Side-chain replacements in an antibody Fv designed against SecB

The starting design is an antibody Fv, made of a heavy-chain (HC) and a light-chain (LC) variable domain, and it has no reliably predicted position on its target. That target is the protein-export protein SecB from Rhodospirillales. All structures and binding outcomes here are computed, not measured.

Target sequence: MPSLGGGPTTPEPVLPPLVLSTQYVRDLSFRVPGAPGVYAMQPLQPHVTVQLDVQARQAQENHPVFEVALLIKCSATTHRPAEGQEPPQTAFLLELAYCGIFTLQNVMQAAVEPLLLAECPRLLFPFARSVLADITREAGFPPVMLQPIDFVAMLQTRKLAQGTTAPAPDSQPEQDTGAAAPS

Starting design: VH: EVQLLESGGGLVQPGGSLRLSCAASGFTFDDYAMSWVRQAPGKGLEWVSSISEDGSSTYYADSVKGRFTISRDNSKNTLYLQMNSLRAEDTAVYYCARNDGGWITDVNSEPVWGQGTTVTVSS VL: QAVLTQPASLSASPGASASLTCTLRSGISLGYISFYWYQQKPGSPPQYLLRYNSDYFKQQGSGVPSRFSGSKDASANAGILLISGLQSEDEADYYCMISNNGRWVFGGGTKLTVL

A model of the two together, with the target as the first chain:
Amino acid sequence: MPSLGGGPTTPEPVLPPLVLSTQYVRDLSFRVPGAPGVYAMQPLQPHVTVQLDVQARQAQENHPVFEVALLIKCSATTHRPAEGQEPPQTAFLLELAYCGIFTLQNVMQAAVEPLLLAECPRLLFPFARSVLADITREAGFPPVMLQPIDFVAMLQTRKLAQGTTAPAPDSQPEQDTGAAAPS
Amino acid sequence: EVQLLESGGGLVQPGGSLRLSCAASGFTFDDYAMSWVRQAPGKGLEWVSSISEDGSSTYYADSVKGRFTISRDNSKNTLYLQMNSLRAEDTAVYYCARNDGGWITDVNSEPVWGQGTTVTVSS
Amino acid sequence: QAVLTQPASLSASPGASASLTCTLRSGISLGYISFYWYQQKPGSPPQYLLRYNSDYFKQQGSGVPSRFSGSKDASANAGILLISGLQSEDEADYYCMISNNGRWVFGGGTKLTVL
């Protein structure tokens, strides 16, 4: 148990604002449509594009218990798409819904959305990242290693897309080198 | 913008049938359970039926059970209410309603109702 | 034996507060129930106002003024809609609703008159 560095008094118990009770893979799909030919690529390093989304929904009616899903779609091709070249062949397609069941405790209404759509996916992300890496490695490809994601920025981009002002088109984080992050 | 638009109301004789439709736009239709609510002239709101997101679960008020069938076509973003064996007491404005579904988004976390379509059952 | 009971009418003065009750039938526990509140003006469809379960689990409808608020009264086994700073446009019918496993139950409605 770590040191009680908080001072001379034992603080009253403070309920954490959210509790993760279970986590699971809800959906996983992996396909290699170009097998076996795609494995002859030299080097075997497909160009990978990653799309992420976050969804949250009440898991129990009338209760502050939510399923939060981190949705990840990976699309891998033999080379980067380029104008005037043959379309790249699909190497693999991966779809993952990694979920957790979260209970909110003493959370003000204004904090519900940031907790469920930013903090919860941040907590799930390392596990989802590991599943992606394991599956792609087992499939005979270099493992896909997601870079850290700023889920707060992702939430803010989503809110701009739903507001009265037209948002910047390419606001989601990118995981490959093919789509430079707009910045 | 989220919109629900009902159609198919009209005048029908007792024992007749009508099919109501509700066209949905401005949201991902198959993420939401949907409901029908009616209001007889000068009366309060009465829940009629609900259907789950994928259509696998349906629920009916006792007053319409066995006579009404709720359905949805998620490929057409459309909710339906098939009304058979109509009675004078079924005369009402029928509203299509989107449930809040418990989804957490800026625009999709609250109930939404349509303008209603009028059904009159009269000899 | 109605599941939800609302008084048929209520009157209050401009600038005052109105407290609209929505009482659960005896034998139904208040504890985990979310109350939905709707406003309806003549000739118009109902308009969603707010949902209240607890101070930590509630939602204000889009564009609904903060003078509309929800609460629960445990001693009365009831949901409460509070309207403060009453204005003449608040004169309307008010319905409460609860949901359980996809089944909705409405109260009978309260006609609020602002005199």
């Amino acid at each position: 148990m770590p040191s009680l560095g908080g001072g001379p008094t034992t603080p009253e118990p403070v309920l954490p604002p959210l509790v993760l009770s279970t986590q699971y893979v809800r959906d996983l799909s992996f396909r290699v449509p170009g097998a076996p030919g795609v494995y002859a690529m030299q080097p075997l390093q497909p160009h990978v594009t990653v799309q992420l989304d976050v969804q949250a929904r009440q898991a129990q009616e009338n209760h502050p218990v939510f399923e939060v899903a981190l949705l990840i779609k990976c699309s891998a091709t033999t080379h980067r798409p380029a104008e005037g070249q043959e379309p790249p062949q699909t190497a693999f397609l991966l779809e993952l819904a990694y979920c957790g069941i979260f209970t909110l405790q003493n959370v003000m209404q204004a904090a519900v959305e940031p907790l469920l759509l930013a903090e919860c996916p941040r907590l799930l992300f390392p596990f989802a990242r590991s599943v992606l890496a394991d599956i792609t490695r087992e499939a005979g490809f270099p493992p896909v290693m997601l870079q850290p994601i700023d889920f707060v920025a992702m939430l803010q981009t989503r809110k701009l897309a739903q507001g009265t002002t037209a948002p910047a088109p390419d606001s989601q984080p990118e995981q490959d080198t093919g789509a430079a992050a707009p910045s | 913008e989220v919109q629900l638009l009902e159609s198919g109301g009209g005048l029908v004789q007792p024992g007749g049938s009508l099919r109501l439709s509700c066209a949905a736009s401005g949201f991902t239709f198959d993420d939401y359970a949907m409901s029908w609510v009616r209001q007889a002239p000068g009366k309060g709101l009465e829940w009629v039926s609900s259907i789950s997101e994928d259509g696998s679960s349906t629920y009916y008020a006792d007053s319409v059970k066995g006579r009404f069938t709720i359905s949805r076509d998620n490929s057409k973003n459309t909710l339906y209410l098939q009304m058979n064996s109509l009675r004078a007491e079924d005369t009402a404005v029928y509203y299509c309603a989107r449930n809040d579904g418990g989804w957490i988004t800026d625009v999709n976390s609250e109930p939404v109702w349509g303008q209603g379509t009028t059904v009159t059952v009269s000899s | 034996q109605a599941v939800l009971t609302q008084p048929a009418s209520l009157s209050a003065s401009p600038g005052a507060s109105a407290s609209l009750t929505c009482t659960l039938r005896s034998g139904i526990s208040l504890g985990y129930i979310s109350f939905y509140w709707y406003q309806q003006k003549p000739g118009s469809p109902p308009q969603y106002l707010l949902r209240y379960n607890s101070d930590y689990f509630k939602q204000q409808g889009s564009g609904v003024p903060s003078r509309f608020s929800g609460s629960k009264d445990a001693s009365a086994n009831a949901g409460i809609l509070l309207i403060s700073g009453l204005q003449s446009e608040d004169e309307a019918d008010y319905y409460c609703m609860i949901s359980n496993n996809g089944r909705w139950v409405f109260g009978g409605g309260t006609k609020l008159t602002v005199l």

Residues are numbered sequentially along each chain, not by an antibody scheme. Binder residues always carry HC or LC, and each trial is built on and compared with the best design so far.

1. Binding is evaluated for LC G102K, which is predicted neither to help nor to hurt. This replacement in CDR-L3 puts a long, positively charged side chain where there was none. Neither version settles on SecB, so the result suggests only that the position tolerates lysine. The starting design stays in place.

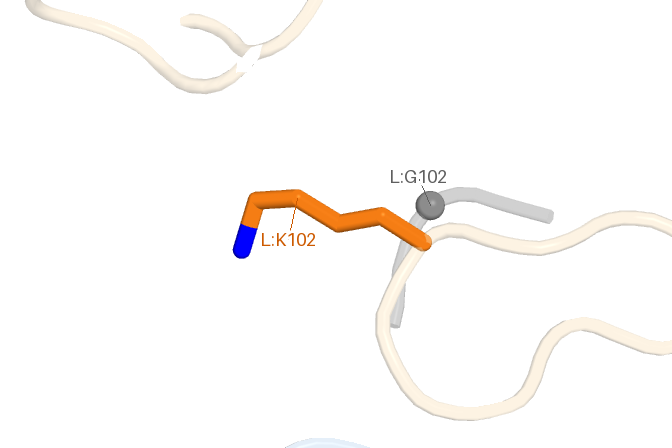
LC G102K is shown with the old residue in gray and the new one in orange, with no target residue (blue in other close-ups) near enough to draw. Dashes in these pictures mark polar contacts in a single prediction; the text goes by what most predictions agree on, which may be fewer bonds.

2. The LC Y32D variant is predicted to bind more weakly than the best design so far. In CDR-L1, a broad aromatic ring gives way to a short acid. Losing the ring or adding the charge could be responsible, but there are no dependable contacts to decide between them. Tyrosine stays.

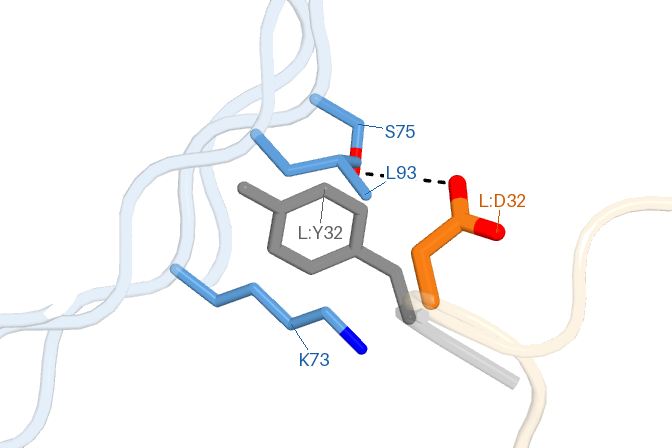
LC Y32D is shown near target Lys73, Ser75 and Leu93, with the earlier binder laid onto the new pose.

3. HC D31E and LC S99E together are expected to lower affinity for the target. The first lengthens an acidic side chain in CDR-H1, and the second adds a negative charge to CDR-L3. The binder's placement remains uncertain, and this trial cannot assign the loss to either replacement. Both are dropped.

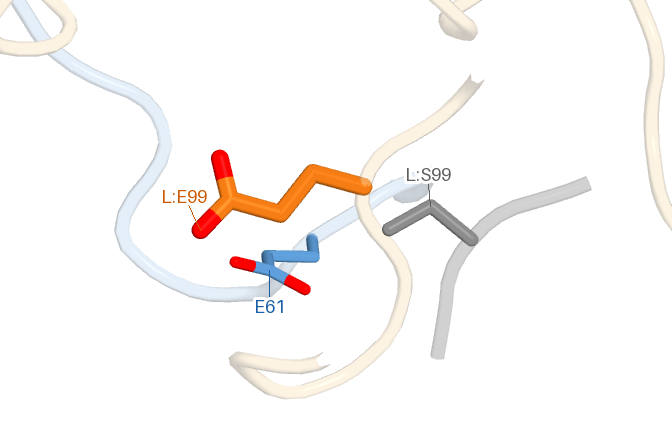
LC S99E is shown with target Glu61.

4. Evaluating LC Y32F gives about the same predicted binding. Phenylalanine keeps the ring of tyrosine and lacks only its hydroxyl. There is still no trustworthy pose, but comparison with aspartate suggests that the ring matters more than the hydroxyl. The replacement is not carried forward.

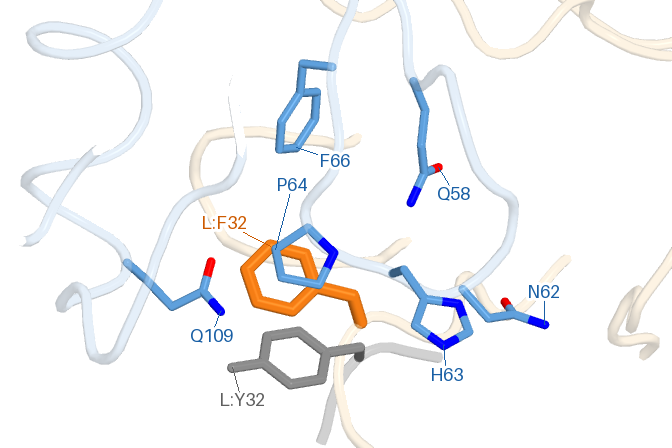
LC Y32F is shown among target Gln58, Asn62, His63, Pro64, Phe66 and Gln109, with the earlier binder laid onto the new pose.

5. The LC Y56M variant is predicted to bind more weakly than the best design so far. Methionine keeps this CDR-L2 position largely hydrophobic but gives up a rigid ring and a hydrogen-bonding hydroxyl. Either might matter, though neither version is placed well enough to tell. Tyrosine is retained.

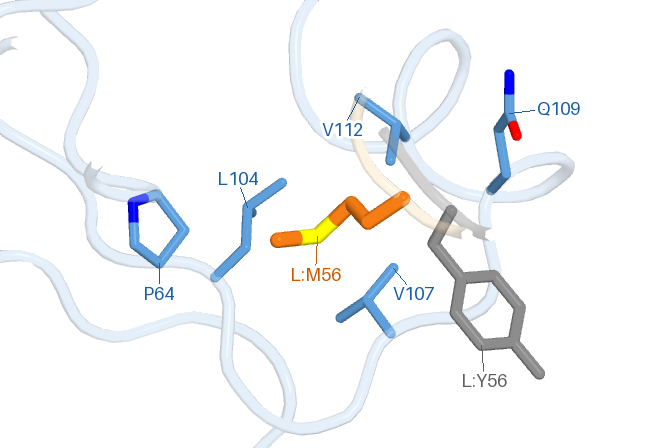
LC Y56M is shown near target Pro64, Leu104, Val107, Gln109 and Val112, with the earlier binder laid onto the new pose.

6. LC S99Q is expected to lower affinity. Glutamine has roughly the reach of the glutamate tried earlier but is neutral, so this CDR-L3 position can suffer without any added charge. A long, flexible polar side chain may suit it poorly, although no reliable contacts confirm that. The replacement is discarded.

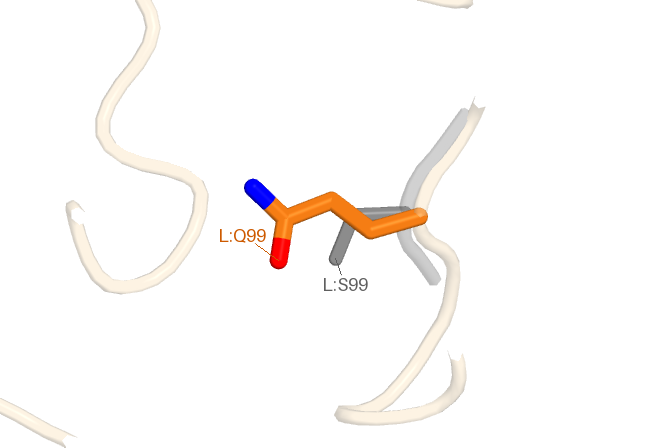
LC S99Q is shown with the earlier binder laid onto the new pose and no target residue near enough to draw.

7. Binding is evaluated for HC G102F, which is predicted to hurt it. Glycine lets a loop such as CDR-H3 adopt backbone angles that other residues resist, and it takes little room. Phenylalanine may strain or crowd the loop, but with both poses uncertain this is an inference from general chemistry. Glycine stays.

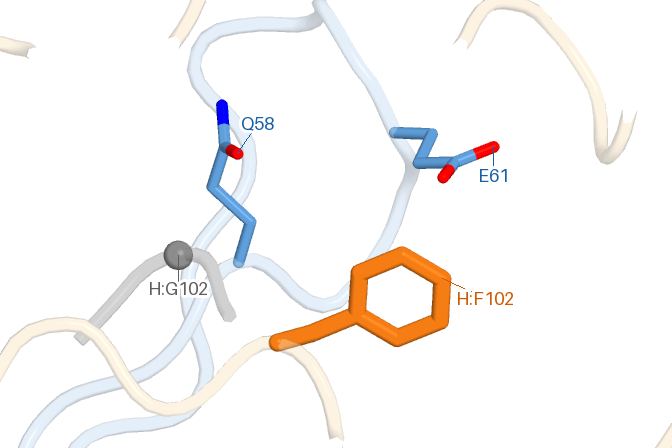
HC G102F is shown with target Gln58 and Glu61.

8. The HC N99K variant is predicted to bind more strongly than the best design so far. The Fv now takes a credible pose, with the new lysine at the base of CDR-H3 just reaching Glu61 in a target loop. Attraction between these opposite charges may help orient the binder in a way that neutral asparagine cannot, though so light a contact is only a partial explanation. HC N99K is carried forward.

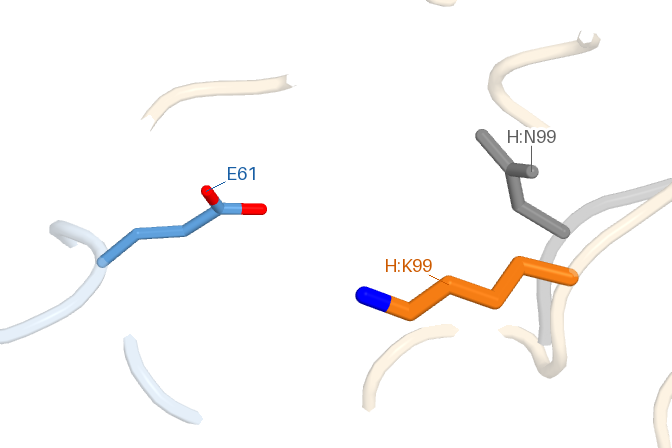
HC N99K is shown with target Glu61, with the earlier binder laid onto the new pose.

9. HC T105E is expected to lower affinity. In CDR-H3, HC Thr105 rests against target Gln55, Ala56 and Leu117. It hydrogen-bonds to target Gln55 and the backbone of Ala56, while its own backbone bonds to target Arg158. With glutamate, the pose is no longer dependable. A small side chain with both a hydroxyl and a methyl group probably fits this meeting of strand and helices better than a long, charged one. Threonine is kept.

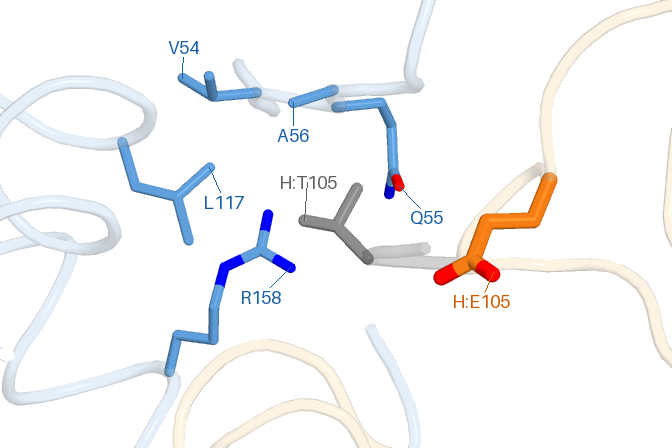
HC T105E is shown among target Val54, Gln55, Ala56, Leu117 and Arg158, with the variant laid onto the earlier design's pose.

10. Evaluating LC Y32L shows a loss of predicted binding. The tyrosine lies against target Pro64 and Phe66, whereas the leucine variant has no settled position. Aromatic rings stack well on proline and phenylalanine, and branched leucine lacks their flat face. A need for a ring would also fit the earlier results, in which phenylalanine is tolerated and aspartate is not. Tyrosine stays.

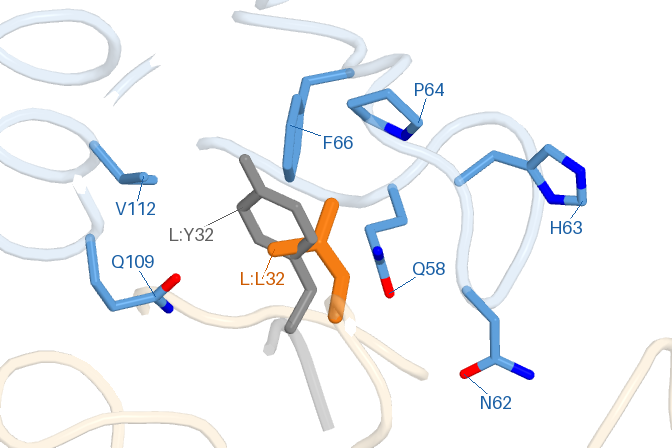
LC Y32L is shown among target residues including Gln58, Asn62, His63, Pro64 and Phe66.

11. The LC N100K variant is predicted to show weaker binding than the best design so far. In CDR-L3, LC Asn100 hydrogen-bonds to target Asn62, and with lysine the binder's placement becomes uncertain. Target Glu61 is nearby, but a positive charge in its neighborhood apparently cannot make up for a short amide's well-placed bond. Asparagine is retained.

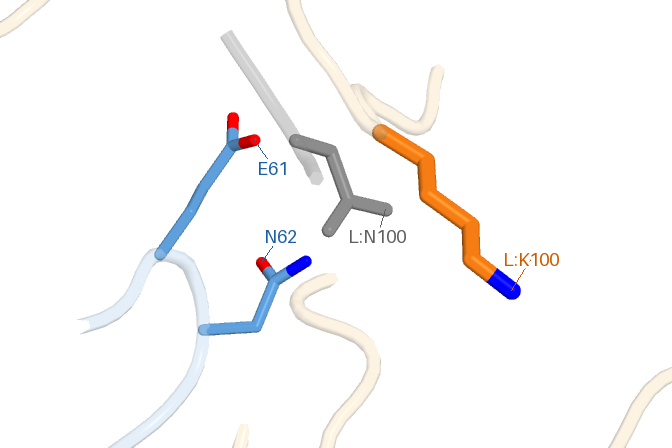
LC N100K is shown with target Glu61 and Asn62.

12. LC S54A is expected to raise affinity greatly. This CDR-L2 serine has no consistent contact with SecB, and alanine only grazes target Gln109, so the larger changes lie elsewhere. LC Tyr56 gains a hydrogen bond to target Gln109, LC Tyr32 gains packing against target Asn62, and HC Ile104 takes over from HC Thr105 in packing against target Ala56. Meanwhile, LC Phe57 leaves target Val112 and Glu113. Removing the hydroxyl may let the loop, and the Fv with it, seat more favorably, since alanine's own contact hardly explains so large a gain. LC S54A is carried forward alongside HC N99K.

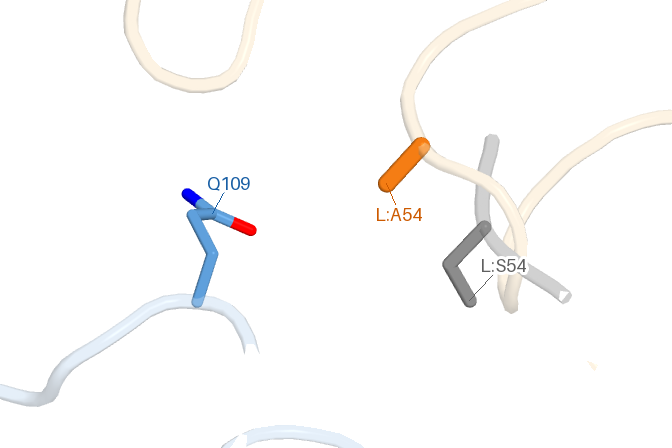
LC S54A is shown with target Gln109.

13. Binding is evaluated for LC N53S, which is predicted to weaken it. The CDR-L2 asparagine only brushes target Gln58, and serine makes no lasting contact. Yet the pose shifts: LC Tyr32 loses its backbone hydrogen bond to target Gln58 and its packing against target Phe66, and LC Tyr56 loses its bond to target Gln109. The asparagine probably helps hold these residues in position, and it is kept.

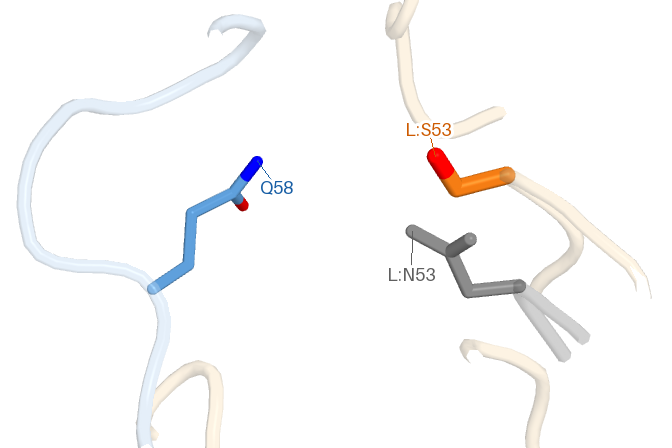
LC N53S is shown with target Gln58.

14. The variant combining HC N108K and LC S99H is predicted to bind more strongly than the best design so far. LC Ser99 hydrogen-bonds to target Glu61, whereas histidine packs against that residue and preserves the backbone bond to target Asn62. Its compact ring may fit better than glutamine or glutamate, though those were tried in an earlier design. HC position 108, in CDR-H3, has no consistent target contact before or after, but its neighbor HC Val107 gains packing against target Gln55. Either replacement could account for the improvement, and both are carried forward.

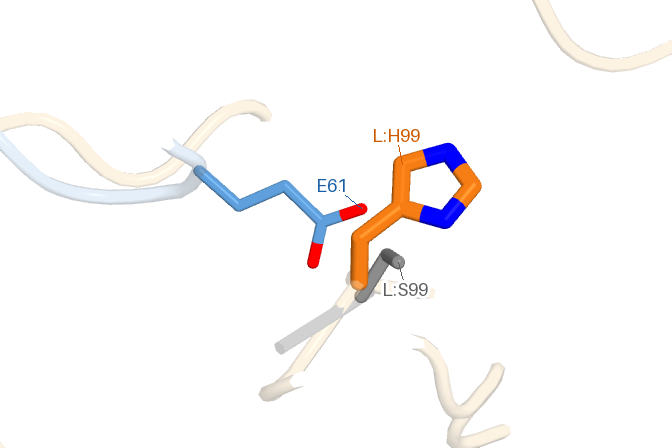
LC S99H is shown with target Glu61.

15. LC Y56I is expected to lower affinity sharply. The tyrosine lies along a target helix, against Val112 and Glu113, and hydrogen-bonds to target Gln109. Isoleucine keeps the packing but cannot make that bond, and HC Thr105 also loses its bond to the backbone of target Ala56. Together with the methionine result, this suggests that hydrophobic bulk alone is not enough here. Tyrosine stays.

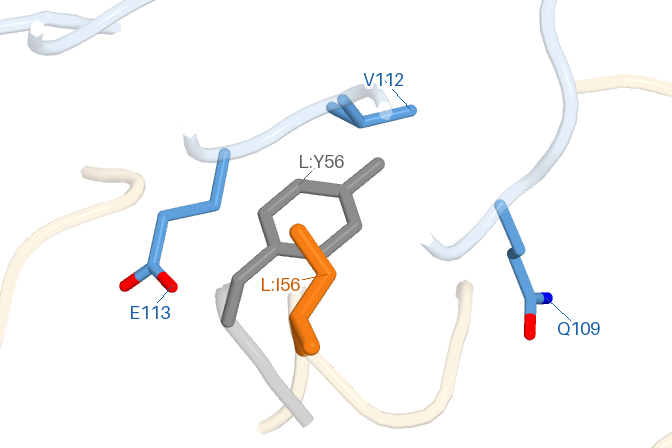
LC Y56I is shown with target Gln109, Val112 and Glu113.

The best design overall comes from trial 14 and carries HC N99K, HC N108K, LC S54A and LC S99H. It is predicted to bind far better than the starting design, with moderate confidence in its modelled interface.

Final design: VH: EVQLLESGGGLVQPGGSLRLSCAASGFTFDDYAMSWVRQAPGKGLEWVSSISEDGSSTYYADSVKGRFTISRDNSKNTLYLQMNSLRAEDTAVYYCARKDGGWITDVKSEPVWGQGTTVTVSS VL: QAVLTQPASLSASPGASASLTCTLRSGISLGYISFYWYQQKPGSPPQYLLRYNADYFKQQGSGVPSRFSGSKDASANAGILLISGLQSEDEADYYCMIHNNGRWVFGGGTKLTVL

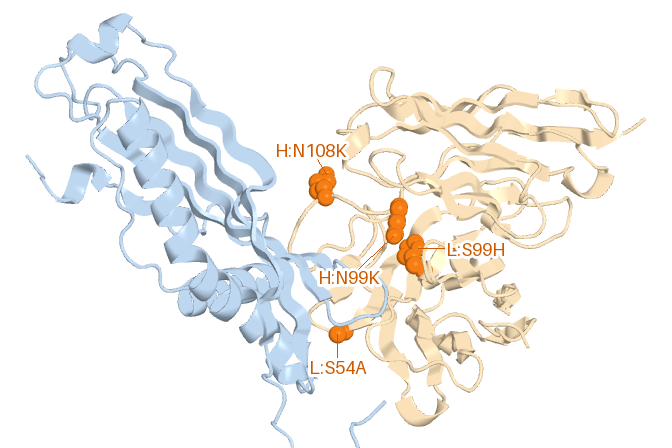
The whole final complex is shown with SecB in pale blue, the binder in pale orange and the side chains that differ from the start as orange spheres.

The predictions favor a binder that engages a strand, a loop and a helix of SecB together. Along the target strand from Gln55 to Gln58, HC Gly102 and HC Ile104 pair backbone to backbone with Gln58 and Ala56, respectively. HC Trp103, HC Ile104 and HC Val107 supply hydrophobic packing, and the small, hydroxyl-bearing HC Thr105 both packs and hydrogen-bonds.

At the target loop, the predictions favor a positive charge at HC 99, whose lysine forms a salt bridge with target Glu61 in the final model. The backbones of LC Asn101 and LC Gly102 bond to the same glutamate, and LC His99 rests against it, though its benefit is seen only together with HC N108K. An aromatic ring at LC 32 covers target Pro64 and Phe66. At the helix, the preference is for tyrosine at LC 56, bonding to target Gln109, with alanine at LC 54 and asparagine at LC 53 apparently supporting the fit.

The predictions disfavor bulk at HC 102, a long acid at HC 105, glutamine at LC 99, lysine at LC 100, serine at LC 53 or LC 54, and the loss of the aromatic ring at LC 32 or LC 56.